Interviewer: The target is bacterial uroporphyrin-III C-methyltransferase: MTQIWTKRAYAEAHANDGTRILVDRVWPRGVSKHDLNIAAWEKDVAPSKDLRQWFNHDPGKWDEFRDAYFAELDKRRDAVERIAGQVREGRVTLIYGAKDERHNNAVALKDYLERRSVT

The starting nanobody, numbered sequentially along its chain, is: QLQLQESGPGLVKPSETLSLTCTVSGGSISRGVYFLGWIRQPPGKGLEWIGDIYLNIFKFYNPSLENRVTISVDTSKNQFSLKLSSVTAADTAVYYCARREGYFLGGLGFDVRGQGTLVTVSS

Folding the sequences together gives this model.
């Protein structure tokens, strides 16, 4: 029930991914709809433009980015609950485009959802 | 070490603006690495998160209040403030300023809090 995965949009889709959800604001460059194989595109959970620009992919700002992003997600309840509903039904893989696999919005969103999931 | 103290009028008339200042001593707020915020406790009720400012840039407000709330920081005076416009009797509460290290769901996980100040909205 709490198995949330993250995977780059450019990595090969696998049946074990379960429900694949794109959580970026922008479609990953050069990836067809068929290859991305997502069940949903949840643009509303992407970080705000101002927060993304402030973060600028800087690992030294990760803790601050995560905390600010969590505060933004509190205001995106409908989109978060749609994803959380899918998580309760099975594995969800959050799809993202960022090159850094450890410090990106999908990893932060996974952490946010796991803190809220108790069943 | 760090101490927070609320100041401002304890009585506000309906339709006016509630204005409070939090003075911070024993530490600087200039770097903004903490959430600086306001919470309140109406009579006979639990704590209610009002809003925060983080990194001195990003403001987060309780959706039920957000069109009436402004939080601001004055780093030169080591103070931050709350303005709540168009008050009614429902805004009567003990108001606390607070500092929170890191994110906390619902906005109530503060690490340092003022002693609180009662604000009564009454004609």
């Amino acid at each position: 029930m709490t198995q949330i995965w993250t995977k780059r949009a450019y990595a090969e889709a696998h049946a074990n991914d379960g429900t694949r959800i794109l959580v970026d604001r922008v479609w990953p460059r050069g990836v067809s709809k068929h290859d991305l194989n997502i069940a949903a595109w949840e643009k509303d959970v992407a970080p705000s433009k101002d927060l993304r620009q402030w973060f600028n992919h800087d690992p030294g700002k990760w803790d601050e980015f995560r905390d600010a992003y969590f505060a933004e997600l509190d205001k995106r309840r409908d989109a978060v609950e749609r994803i959380a509903g899918q998580v309760r039904e099975g594995r969800v893989t959050l799809i993202y485009g960022a090159k850094d696999e450890r410090h990106n919005n999908a990893v932060a969103l996974k952490d946010y959802l796991e803190r809220r999931s108790v069943t | 070490q760090l101490q927070l103290q609320e100041s401002g009028p304890g009585l506000v008339k309906p339709s006016e603006t509630l204005s409070l200042t939090c003075t911070v001593s024993g530490g600087s707020i200039s770097r903004g690495v903490y959430f600086l915020g306001w919470i309140r406790q109406p009579p006979g009720k639990g704590l209610e998160w009002i809003g925060d400012i983080y990194l001195n840039i990003f403001k987060f407000y309780n959706p039920s209040l957000e069109n009436r709330v402004t939080i601001s920081v004055d780093t030169s005076k080591n103070q931050f403030s709350l303005k709540l416009s168009s008050v009614t009797a429902a805004d009567t509460a003990v108001y606390y300023c607070a500092r929170r290290e890191g994110y906390f769901l619902g906005g109530l996980g503060f690490d340092v809090r003022g002693q609180g100040t009662l604000v009564t909205v009454s004609s």

All structures and binding effects here come from computation rather than measurement.

Does the nanobody's Y54N mutant bind more tightly than the starting design?

Designer: No, predicted binding is far weaker. The binder's Tyr54, in CDR2, lies against the target's helical residues Glu64, Asp67 and Ala68. With asparagine there is no reliable pose, perhaps because a short amide cannot cover the same surface as a ring. The starting design remains the incumbent, our best so far.

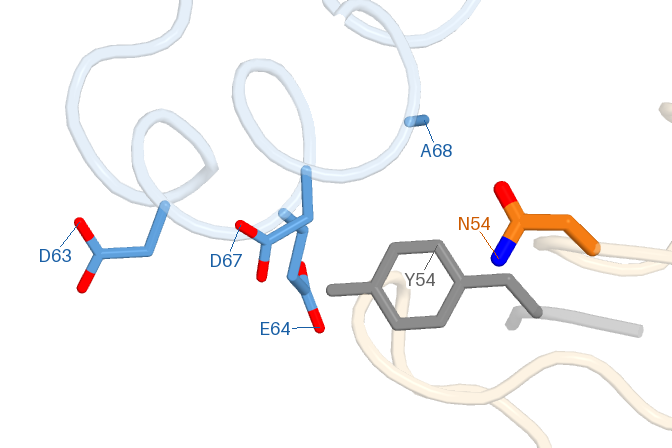
Y54N, with the old side chain gray, the new one orange, and target residues Asp63, Glu64, Asp67 and Ala68 blue. Throughout, dashed lines are the polar contacts of just the one model drawn; the text follows the consensus of the predictions, so the two can differ.

Interviewer: Take Y54D. Would dropping it mean missing a better binder?

Designer: No, drop it; predicted binding falls sharply, and no convincing pose emerges. The ring is gone again, and aspartate would put a negative charge near the target's Glu64 and Asp67, which probably repel it.

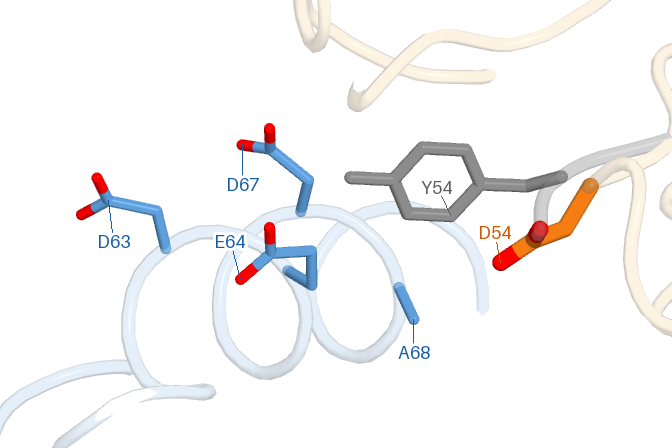
Y54D laid onto the earlier design's pose, with target residues Asp63, Glu64, Asp67 and Ala68.

Interviewer: Does L55N retain less affinity than the incumbent?

Designer: Yes, far less in the prediction. The binder's Leu55, also in CDR2, rests on the target's Trp54 and Glu64. The mutant cannot be placed with confidence. A small polar amide is plausibly a poor substitute for leucine against a tryptophan ring.

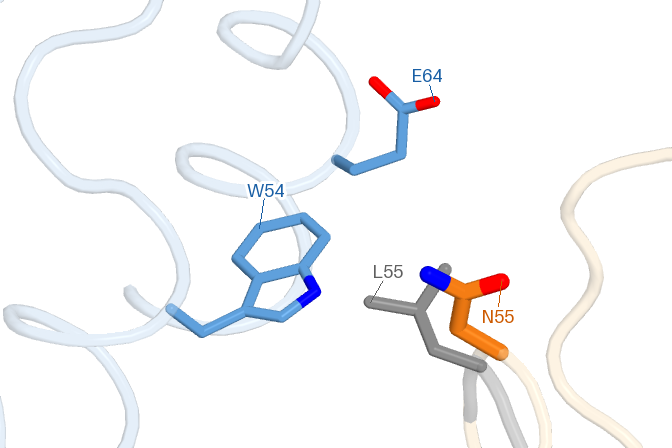
L55N beside the target's Trp54 and Glu64.

Interviewer: Might I57R be expected to bind more poorly?

Designer: No, it is expected to bind better. Ile57 in CDR2 only grazes the target's Trp54. Arginine lies against that ring and forms a salt bridge with the target's Asp50, so its length and positive charge both seem useful. This mutant becomes the incumbent.

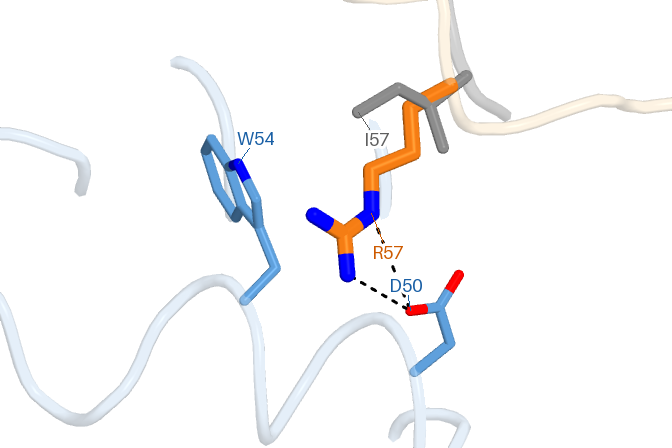
I57R with the target's Asp50 and Trp54.

Interviewer: Does R57L/Y103V bind more tightly than that incumbent?

Designer: No, computed binding is far weaker, with no dependable pose. Leucine cannot keep the salt bridge to the target's Asp50. Valine replaces CDR3's Tyr103, which covers the target's Asp67, Phe70, Ala71 and Asp74 and hydrogen-bonds to Asp74. Either loss could matter, and the pair doesn't separate them.

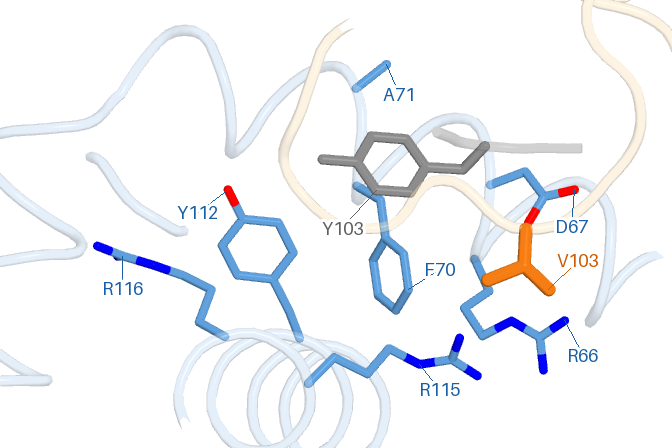
Y103V among target residues including Asp67, Phe70, Ala71 and Tyr112.

Interviewer: Suppose I leave L55F off the panel. Am I missing a better binder?

Designer: No, modelled binding declines steeply. Where leucine fits against the target's Trp54 and Glu64, phenylalanine yields no trustworthy pose. Both are hydrophobic, so I infer that size and shape matter here too.

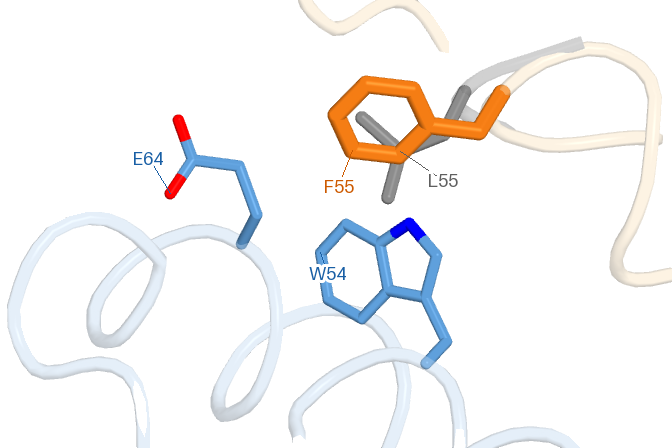
L55F near the target's Trp54 and Glu64.

Interviewer: Does L55K hold less affinity than the incumbent?

Designer: Yes, much less is predicted, and its placement is uncertain. Lysine might in principle pair with the target's Glu64, but it lacks leucine's compact, branched hydrocarbon end. Taken with asparagine and phenylalanine, this suggests a close nonpolar fit beside the target's Trp54.

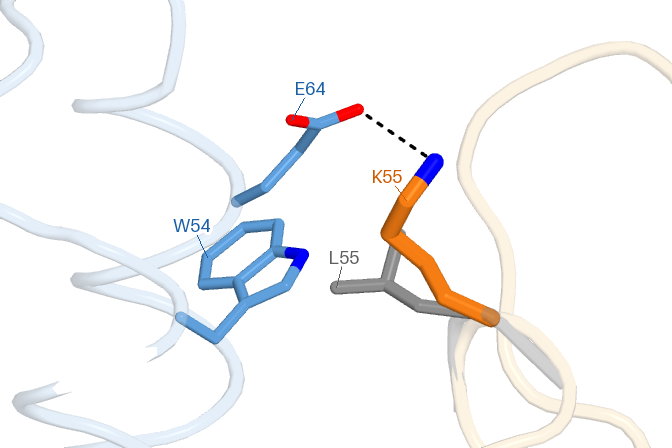
L55K with the target's Trp54 and Glu64.

Interviewer: Would you expect poorer binding from F104L/L105F?

Designer: No, better binding is predicted. In CDR3, position 104 makes no lasting target contact with either side chain. Leu105 only brushes the target's Asp74 and Arg116, whereas Phe105 settles against its Phe70, Tyr112, Arg115, Arg116 and Thr119. A ring suits those aromatic neighbours and long arginine chains, which may explain the gain, though neither edit is tested alone. Both carry forward.

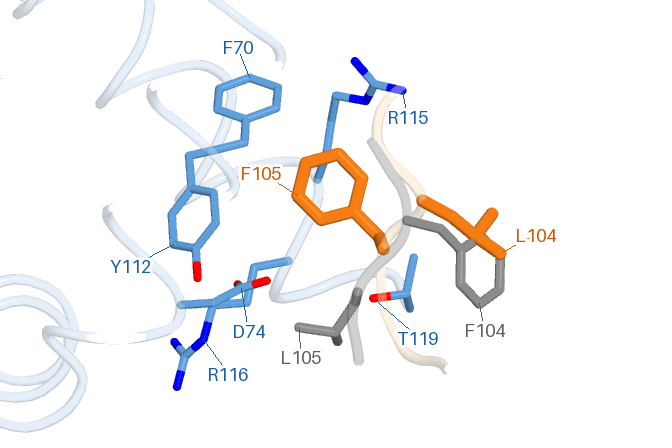
F104L/L105F with the target's Phe70, Asp74, Tyr112, Arg115, Arg116 and Thr119.

Interviewer: Does F58L bind more tightly than the new incumbent?

Designer: No, it is predicted to bind far more weakly. Phe58 in CDR2 spans the target's Asp50, Leu51 and Trp54, and leucine no longer reaches the tryptophan. Elsewhere, binder Val33 loses contact with target Glu64, and the framework's Glu66 loses its salt bridge to target Lys75. The ring may help seat the whole nanobody.

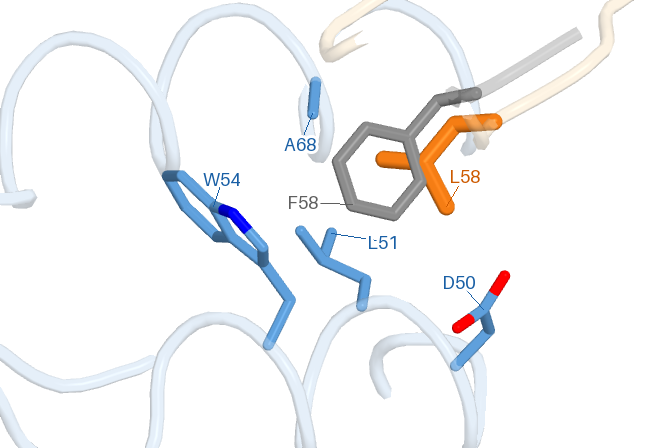
F58L with the target's Asp50, Leu51, Trp54 and Ala68.

Interviewer: L55N comes up again, now on this incumbent. Would skipping it cost us a better binder?

Designer: No, predicted binding declines, though less severely than before. This time there is a pose, in which asparagine scarcely reaches the target's Trp54 and Glu64, both of which leucine rests against. That supports the idea of lost packing.

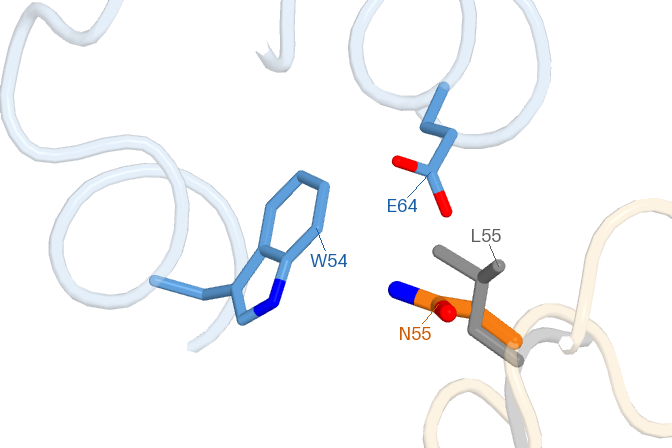
L55N alongside the target's Trp54 and Glu64.

Interviewer: Does Y103P retain less affinity?

Designer: Yes, computed affinity is far lower. In the incumbent, Tyr103 hydrogen-bonds to target Asp74 and, through its backbone, to target Asp67. Proline, which has neither a hydroxyl nor a backbone NH, makes neither bond and touches only the target's Asp67 and Phe70. Binder Phe105 gains a backbone hydrogen bond to target Asp74 but leaves target Arg116. Binder Phe60 picks up target Lys75, while binder Val33 loses target Glu64. The new contacts apparently don't compensate.

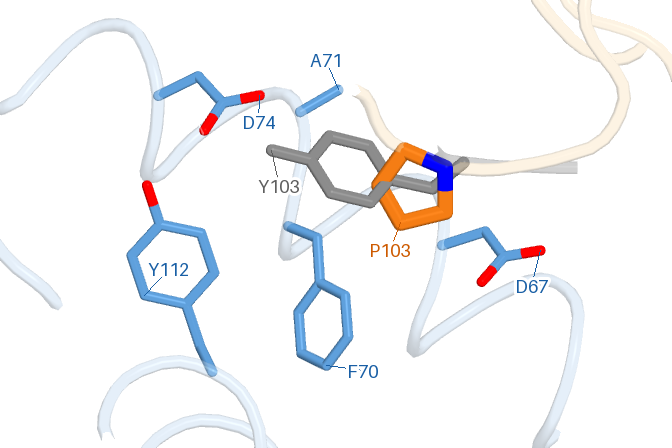
Y103P with the target's Asp67, Phe70, Ala71, Asp74 and Tyr112.

Interviewer: Might Y61N bind more poorly?

Designer: No, similar binding is expected. Tyr61 in CDR2 hardly meets the target's Lys75, while Asn61 makes a backbone hydrogen bond to it. That bond needs no particular side chain and brings no clear predicted benefit, so the incumbent stays.

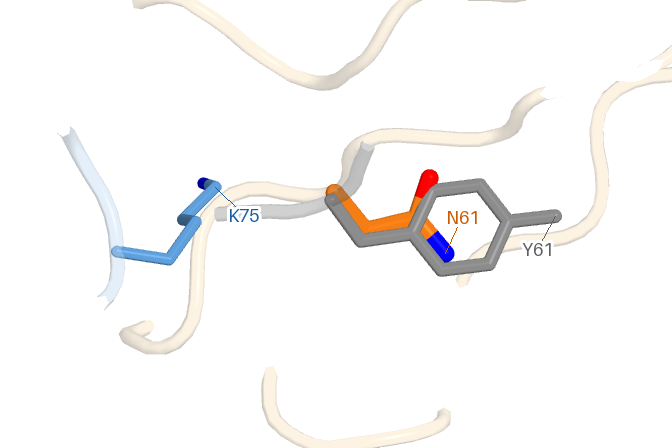
Y61N beside the target's Lys75.

Interviewer: Does F35Y/Y54F bind the target more tightly?

Designer: No, modelled binding is far weaker, and the pose shifts. Phe35 in CDR1 touches the target's Asp67 and Ala71; tyrosine keeps Ala71 and hydrogen-bonds to target Asp74. Binder Tyr54 hydrogen-bonds to target Asp67 in the incumbent; phenylalanine cannot, and it trades the target's Glu64 for Ala71.

The binder's Asp52 gains a salt bridge to target Lys75, and its Phe60 and Leu104 find new contacts. However, its Arg57 loses the bridge to target Asp50, and its Val33 and Leu55 leave the target's Glu64 and Trp54, respectively. This mutant alone can't apportion the blame.

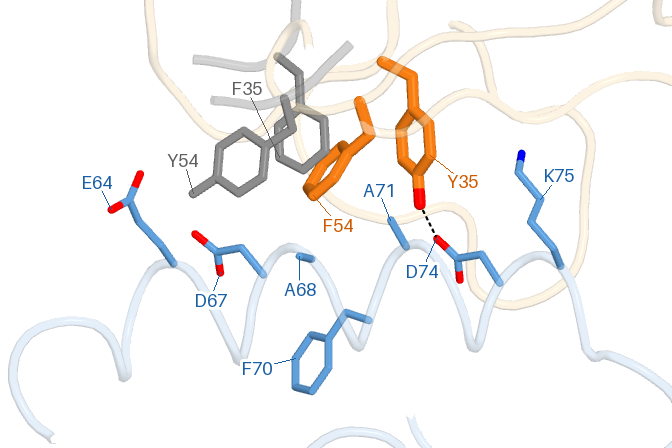
F35Y/Y54F with target residues including Glu64, Asp67, Ala68, Ala71 and Asp74.

Interviewer: And F35Y by itself? Would dropping it mean missing a better binder?

Designer: No, predicted binding declines. The new hydroxyl bonds to the backbone of target Asp67, but the ring's packing on that residue and target Ala71 is lost, perhaps because the hydroxyl needs room. The decline is smaller than with the pair, suggesting that removing binder Tyr54's hydroxyl adds a cost there.

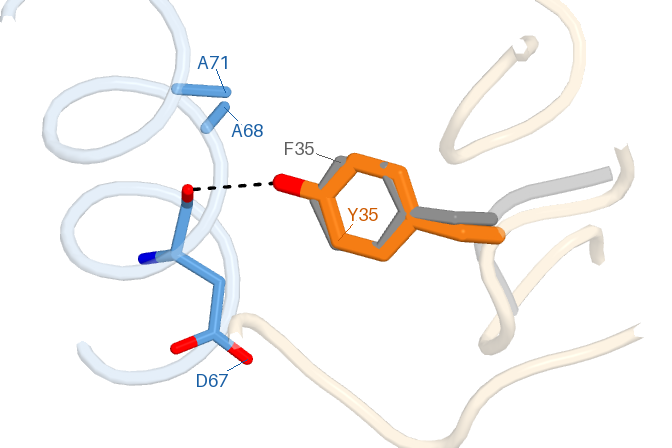
F35Y with the target's Asp67, Ala68 and Ala71.

Interviewer: Does V33R retain less affinity than the incumbent?

Designer: No, it is predicted to hold more. Val33 in CDR1 touches only the target's Glu64. Arginine lies along the target's Asp63 and Glu64 and forms a salt bridge with its Asp67, while binder Phe58 gains contact with target Ala68. A long, positive side chain seems well matched to this acidic patch. V33R joins the incumbent.

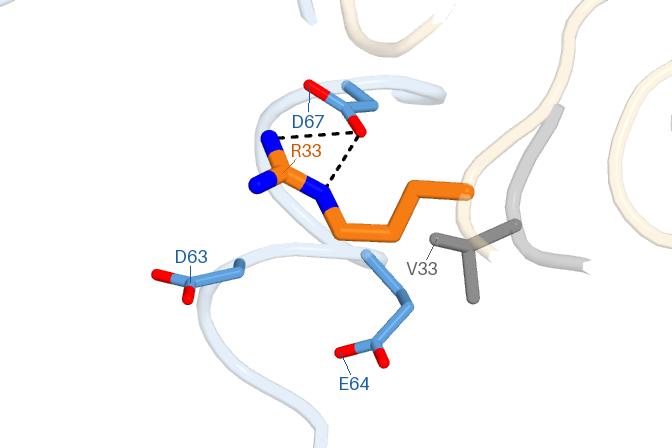
V33R with the target's Asp63, Glu64 and Asp67.

Interviewer: Might Y103F be expected to bind more poorly?

Designer: No, predicted binding is about the same. Phenylalanine gives up the hydrogen bond to target Asp74, but still covers the target's Asp67, Phe70, Ala71 and Asp74 and keeps the backbone bond to Asp67. Alongside proline, this suggests that the ring and backbone matter more than the hydroxyl. The incumbent keeps Tyr103.

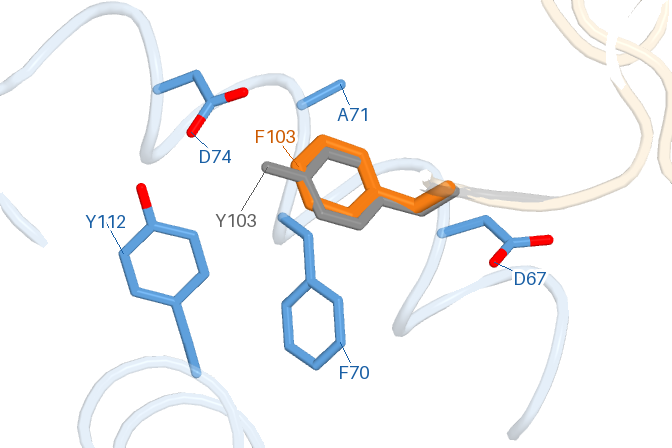
Y103F with the target's Asp67, Phe70, Ala71, Asp74 and Tyr112.

Interviewer: Does F35P/Y61F bind more tightly?

Designer: No, predicted binding is far weaker, and no credible pose is found. In the incumbent, Phe35 rests on the target's Asp67 and Ala71, and Tyr61 now has a backbone hydrogen bond to target Lys75. Proline removes a ring and could distort CDR1, while phenylalanine could in principle keep a backbone bond, but neither edit is isolated. The incumbent stands.

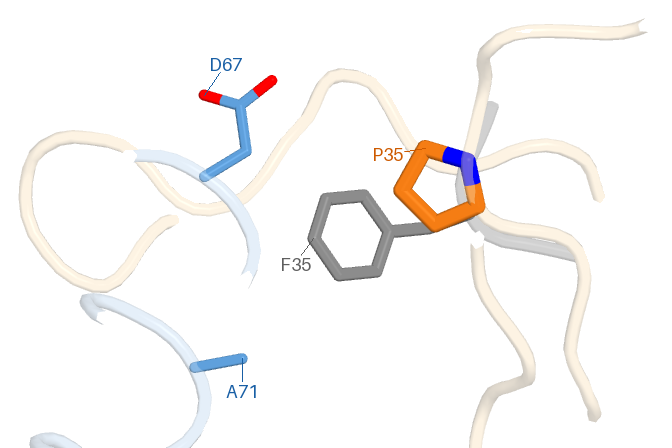
F35P with the target's Asp67 and Ala71.

Interviewer: Which design is best overall?

Designer: The one carrying V33R/I57R/F104L/L105F. It is predicted to bind far better than the start, with a confidently modelled interface. Its sequence is: QLQLQESGPGLVKPSETLSLTCTVSGGSISRGRYFLGWIRQPPGKGLEWIGDIYLNRFKFYNPSLENRVTISVDTSKNQFSLKLSSVTAADTAVYYCARREGYLFGGLGFDVRGQGTLVTVSS

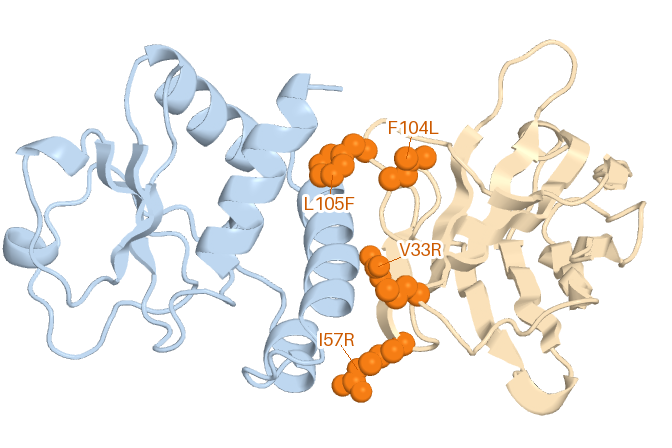
The final complex, with the target pale blue, the binder pale orange, and side chains that differ from the start as orange spheres.

Interviewer: What does this target want from a binder?

Designer: The predictions favor rings laid against its helices, with arginines reaching its acidic residues: binder Arg33 to target Asp67, and binder Arg57 to target Asp50.

On the binder, they favor Phe35 and Tyr54 around the target's Asp67, probably with that tyrosine's hydroxyl intact, and Leu55 and Phe58 against the target's Trp54. Binder position 103 takes either tyrosine or phenylalanine. Binder Phe105, tested only together with Leu104, fills the patch around the target's Phe70 and Tyr112. The binder's Phe60 and Glu66 also make contacts, though no edit probes them, and its position 61 tolerates asparagine.

The predictions disfavor replacing the binder's rings at 54, 58 or 103 with smaller side chains, whether polar or hydrophobic, and putting a polar, charged or bulkier residue at 55. They also disfavor a hydroxyl at 35, where a new hydrogen bond does not appear to repay the packing it displaces.